# Nanobody variants against a Xanthobacter CENP-V/GFA protein

An arginine on a strand of the target, a CENP-V/GFA domain-containing protein from Xanthobacter, marks this site by hydrogen bonding to the backbone of a nanobody's CDR3 loop. All the structures and outcomes here are computed predictions, and none comes from an experiment.

The target sequence: MAGNATRFEGGCLCGRLRYRLERVKSAYWCHCTMCRRASGSAALPWVSVAREDVTFVSGTPAVFESSPGVARRFCGNCGSPIVFDMARESDVDVTVGTLDDPDRVRPTHHIWVSSVLHMARDLGAGLPHYDGERPSDL

The starting nanobody: EVQLVESGGRLVRTGGSLRLSCAASGSTSSIVYMGWFRQAPGKEREVVALISGLTGRTWHADFVKGRFTISRDNAKNTVYLQMNSLKPEDTAVYYCAALTTTTVPLYWGQGTQVTVSS

Numbering runs sequentially along each chain and follows no antibody scheme. That arginine is target R73, and CDR3 also reaches target R51, E52, V54, F56, V63 and V92. CDR1 and CDR2 meet target V63, E65, P68, G69 and A87, while the framework touches target R88. Each mutant is made from the best design so far, the incumbent, and compared with it.

1. Binder T58, in CDR2, only grazes target P68, so does T58H matter? Computed binding goes down, and the starting design stays. The mutant cannot be placed reliably on the target, and so light an original contact does not explain the loss.

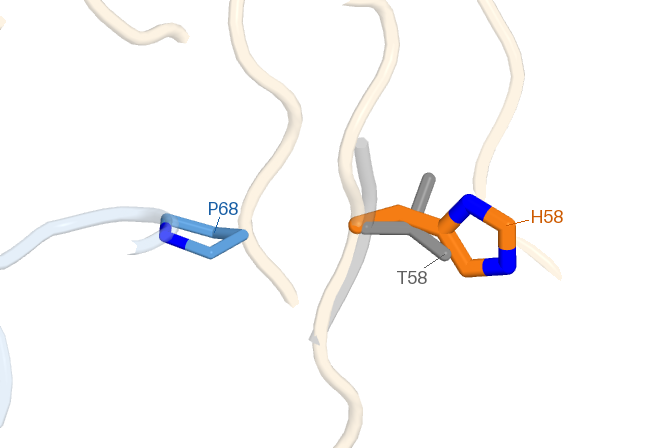
T58H laid onto the incumbent's pose near target P68, with the old side chain gray, the new one orange and target residues blue. In every panel, a dashed line is a polar contact in that particular model; the text follows the consensus of the predictions, so the two can differ.

2. Binder Y33 lies against target E65, G69 and A87, binder R57 and W59 against target P68, and binder T101 against target V63, with a backbone bond to R73. What follows from Y33Q+R57S+W59V+T101W? The mutant is a far poorer predicted binder, with no dependable arrangement on the target. Shrinking several side chains while enlarging another may spoil the fit, but no single edit can be blamed.

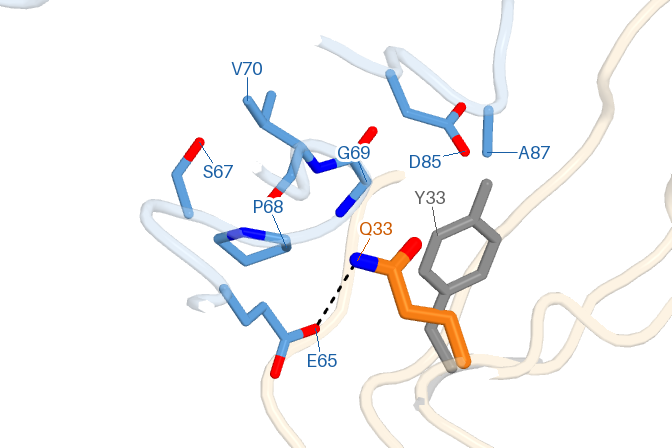
Y33Q among target residues including E65, G69, D85 and A87.

3. In CDR3, L106 rests against target R51. What does the polar replacement L106Q do? Computed binding goes down sharply, and the modelled complex becomes uncertain. An arginine has a hydrocarbon stem beneath its charged tip, and leucine probably suits that stem better than glutamine does.

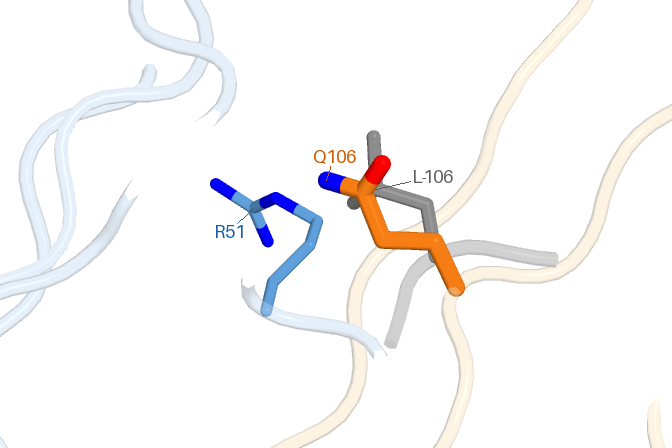
L106Q beside target R51, overlaid on the incumbent's pose.

4. Binder W59 touches target P68, while binder V104 nestles among target R51, V54, F56, R73 and V92, its backbone bonded to R51. How does W59T+V104Y fare? It is a much poorer predicted binder and lacks a trustworthy placement. Tyrosine may be too large for the valine's niche, although the edit at 59 could contribute.

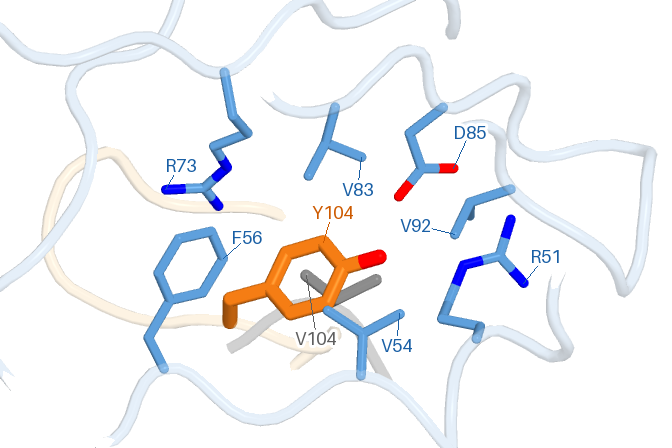
V104Y with target residues including R51, V54, F56, R73 and V92.

5. Next along CDR3, P105 leans on target R51 and E52. What happens when P105G removes its ring? Computed binding is about unchanged, and the incumbent stays. Glycine only brushes target R51, while binder Y33 gains a hydrogen bond to target D85 and loses its packing against E65. Either the ring contributes little or the rearrangement makes up for it.

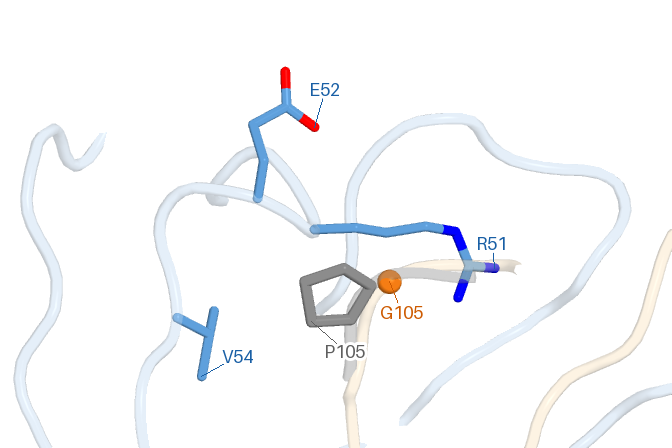
P105G beside target R51, E52 and V54.

6. What about T58V+V104D, which alters both the light touch on target P68 and the valine seated by target V54, F56 and V92? Computed binding goes down a long way, leaving no reliable pose. Even with arginines nearby, aspartate would probably pay heavily for shedding water in such an oily niche, though its effect is not separated from that of T58V.

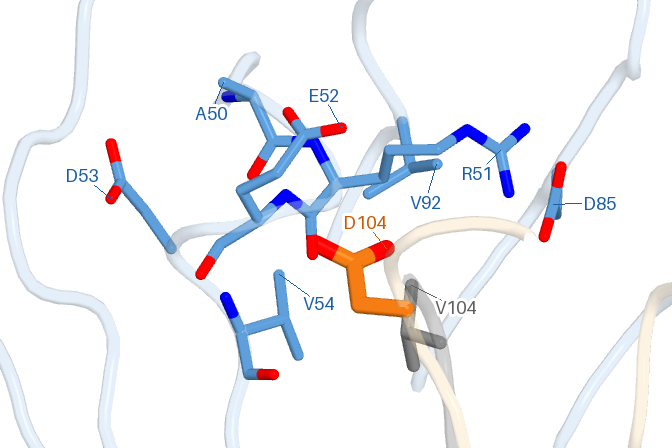
V104D laid onto the incumbent's pose, with target residues including R51, E52, V54 and V92.

7. Binder V32, in CDR1, contacts target V63 and E65, and binder W59 contacts target P68. Where does V32N+W59L lead? It gives a far poorer predicted binder whose position on the target is unresolved. Asparagine may be too polar a partner for target V63, but the smaller residue at 59 could also matter.

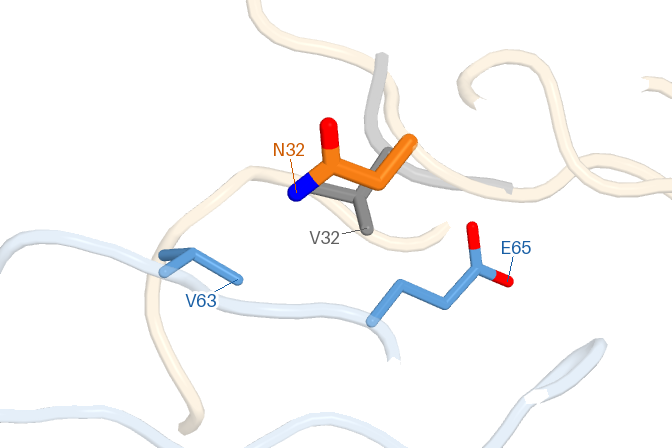
V32N near target V63 and E65, overlaid on the incumbent's pose.

8. Binder L106 lies against the positively charged target R51, so what does a negative charge, L106E, bring? Computed binding goes down steeply. No credible pose emerges in which to look for a salt bridge. Since glutamine and glutamate each fail as lone edits, the likely need here is a nonpolar side chain.

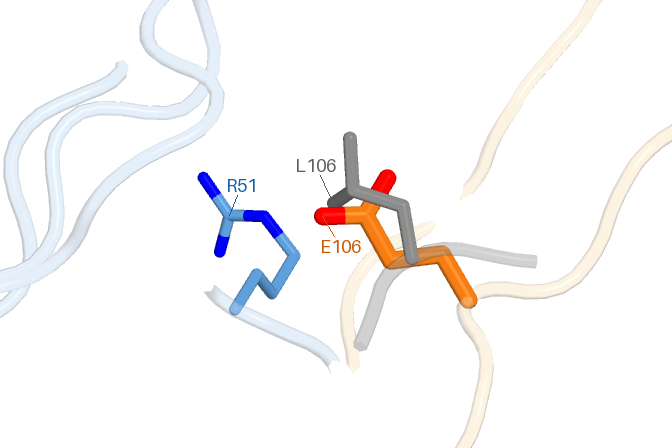
L106E beside target R51.

9. Binder Y33 covers target E65, G69 and A87, and binder L50 meets target P68 and A87. How does Y33T+L50I compare? It is a better predicted binder and becomes the incumbent. T33 hydrogen bonds to target E65 and touches G69, while I50 lies against target P68 and G69. Binder L99 gains contact with target A87, and binder W59 leaves target P68. A short hydroxyl-bearing side chain may suit the glutamate better than a long aromatic one, though neither edit is tested alone.

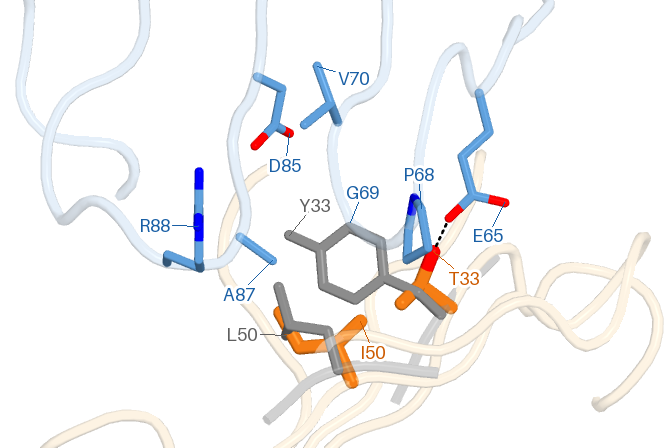
Y33T+L50I with target residues including E65, P68, G69 and A87.

10. Binder I50 now touches target P68 and G69, and binder R57 touches P68 and bonds to the backbone of target S66. Binder W59 rests on target R88, and binder T101 meets target V63 and R73. What comes of I50L+R57E+W59D+T101P? Computed binding goes up, and all four edits carry forward. L50, E57 and D59 all contact target P68, D59 forms a salt bridge with target R88, and P101 keeps the threonine's contacts. Binder T33 gains a bond to the backbone of target G69 and binder T102 reaches target T60, while binder L99 loses target A87. The new charge pair is a plausible cause, but it is not isolated.

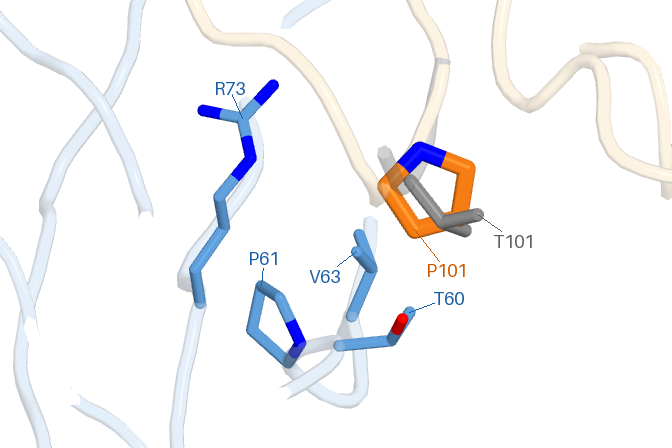
T101P with target T60, P61, V63 and R73.

11. Binder P101 sits against target V63, its backbone bonded to target R73. What does the lone reversal P101T do? It yields a better predicted binder, the new incumbent. Threonine holds the same contacts, binder L99 regains target A87, and binder T102 eases away from target T60. Proline may constrain the loop unfavorably, which suggests that the previous gain comes from the other edits as a group.

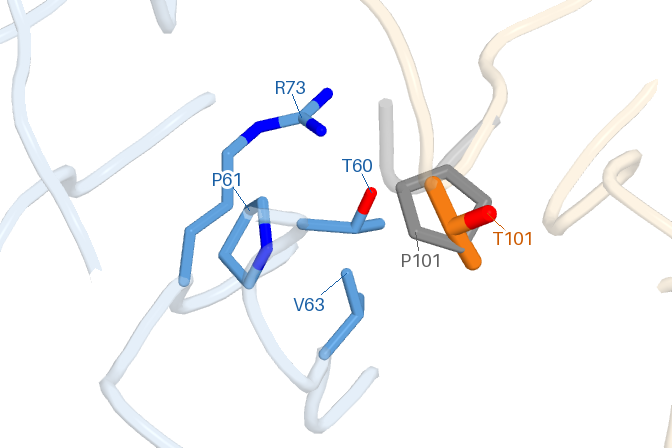
P101T with target T60, P61, V63 and R73.

12. Binder T33 hydrogen bonds to target E65 and G69, binder E57 touches target P68, and binder T28 and L54 have no lasting contact. What is the effect of T28I+T33V+L54Y+E57R? Computed binding goes down greatly. V33 still touches target G69 but makes neither hydrogen bond, R57 merely skims target E65 through P68, and I28 and Y54 stay out of steady contact. Valine resembles threonine in shape but lacks its hydroxyl, so the lost bonds are a likely cause, perhaps along with the charge reversal at 57.

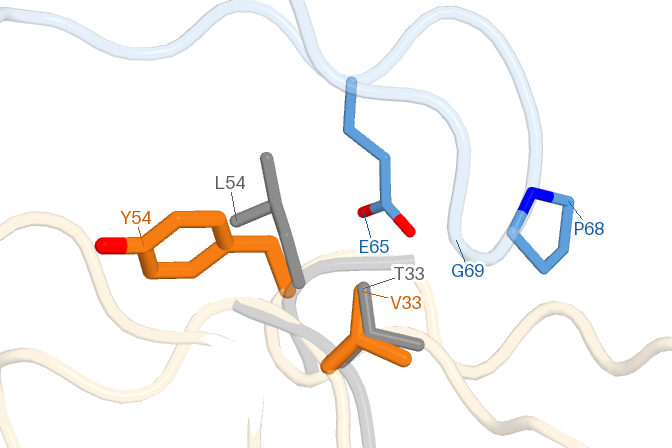
T33V+L54Y shown with target E65, P68 and G69.

13. Binder S52 hydrogen bonds to target E65, and the backbone of binder T100 bonds to target R73. How is S52D+T100R received? This mutant is a far poorer predicted binder, and its placement is unreliable. Each edit puts a charge near a like charge, aspartate by glutamate and arginine by arginine, so repulsion at either position could be responsible.

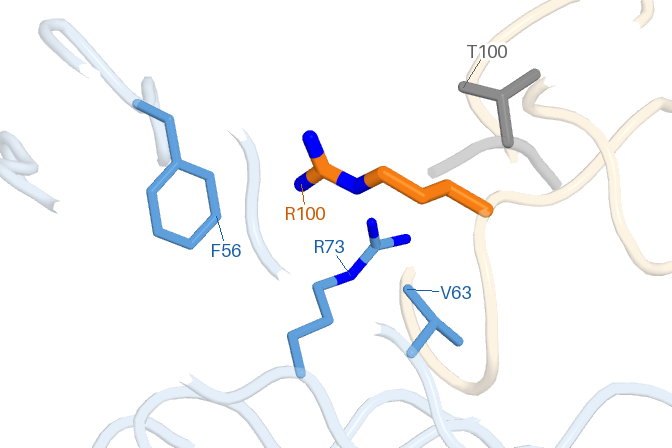
T100R laid onto the incumbent's pose near target F56, V63 and R73.

14. Binder V32 meets target V63 and E65, and binder L50 meets target P68. In CDR3, T102 grazes target T60 and R73, and P105 rests on target R51 and E52. What does V32R+L50Q+T102S+P105H produce? Computed binding goes down by a wide margin. Q50 keeps target P68, but R32, S102 and H105 make only glancing contacts. Binder F37 and L106 pick up target A87 and binder L99 picks up target G69, while binder V104 loses target F56 and V92. The nanobody seems to shift and partly unseat that valine, though which edit moves it is unclear.

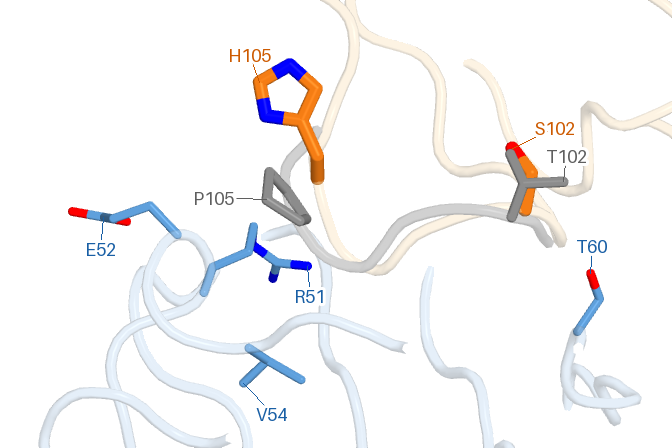
P105H+T102S with target R51, E52, V54 and T60.

15. Binder E57 and D59 flank target P68, with D59 paired to target R88. Binder T101 meets target V63 and R73, and binder M34 has no steady contact. Which way does M34V+E57R+D59W+T101P go? It is a much poorer predicted binder. R57 bonds to the backbone of target S66 and touches S67 and P68, while W59 lies on target P68 and R88 without a salt bridge. P101 keeps its contacts and V34 gains none, but binder F37 loses target R88 and binder T103 loses its backbone bond to target R73. The missing charge pair and the proline probably both cost something, and the effect of M34V is unknown.

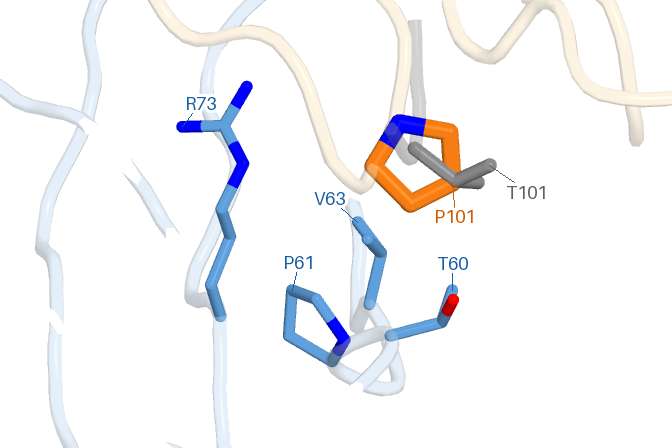
T101P beside target T60, P61, V63 and R73.

16. Binder L50 and D59 both touch target P68, and D59 also pairs with target R88. What does L50F+D59S change? Computed binding goes down. F50 spreads over target P68, G69 and A87, and binder L106 also reaches A87. However, S59 retains only target P68, and binder T33 loses its bond to the backbone of target G69. The added packing apparently fails to repay the lost polar interactions.

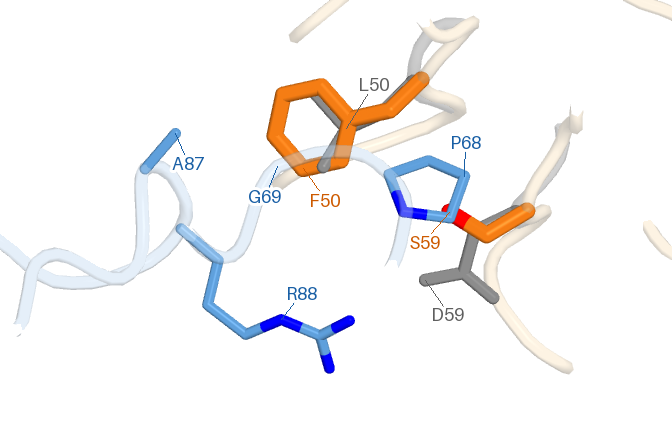
L50F+D59S with target P68, G69, A87 and R88.

17. Binder E57, T58 and D59 run past target P68, D59 bridges to target R88, and the backbone of binder T103 bonds to target R73. How does E57S+T58L+D59E+T103Y do? The result is a far poorer predicted binder with no convincing pose. Keeping a negative charge at 59 is not enough in this combination. Glutamate's extra length or the new bulk at 58 or 103 might interfere, but there are no reliable contacts to decide the matter.

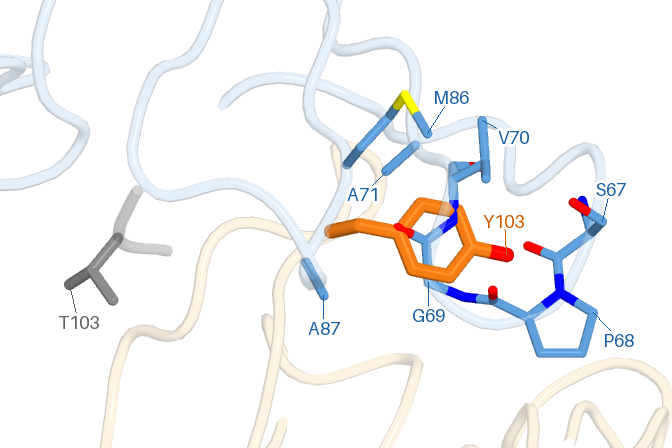
T103Y overlaid on the incumbent's pose, with target residues including P68, G69, A71 and A87.

The best design overall is mutant 11, a far better predicted binder than the start. It differs from the start by Y33T+R57E+W59D, since positions 50 and 101 return to their original residues.

Its sequence: EVQLVESGGRLVRTGGSLRLSCAASGSTSSIVTMGWFRQAPGKEREVVALISGLTGETDHADFVKGRFTISRDNAKNTVYLQMNSLKPEDTAVYYCAALTTTTVPLYWGQGTQVTVSS

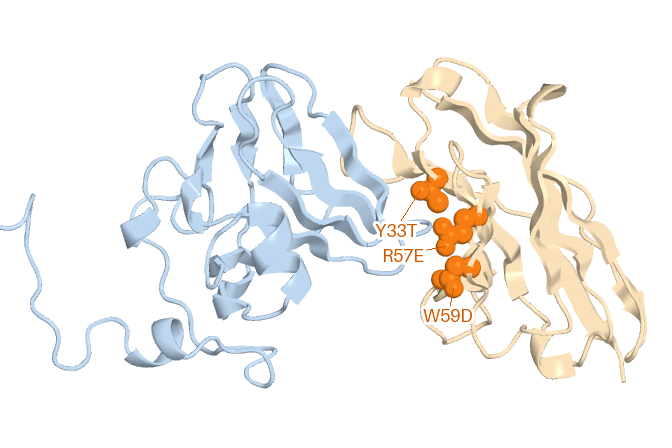
The whole final complex, with the target pale blue, the binder pale orange and side chains that differ from the start as orange spheres.

What, then, does this target want from a binder? In CDR3, the predictions favor a backbone that hydrogen bonds to target R73 from positions 100, 101 and 103, with threonine preferred over proline at 101. They favor leucine at 106 against target R51, and a compact nonpolar residue at 104 among target V54, F56 and V92, although 104 is only ever edited alongside another position. Binder position 105 tolerates glycine.

In CDR1 and CDR2, where the evidence comes mostly from combined edits, the predictions favor small hydroxyl-bearing residues at 33 and 52 for target E65, and valine at 32 against target V63. Leucine at 50 and glutamate at 57 suit the surroundings of target P68. Aspartate at 59 pairs with target R88, which framework F37 and V47 also contact in the confidently modelled final complex.

The predictions argue against polar side chains at binder position 106 and histidine at 58. Less directly, they argue against bulk or charge at 104, like charges beside target E65 and R73, and giving up the hydrogen bonds at binder position 33 or the salt bridge at 59 in exchange for more packing.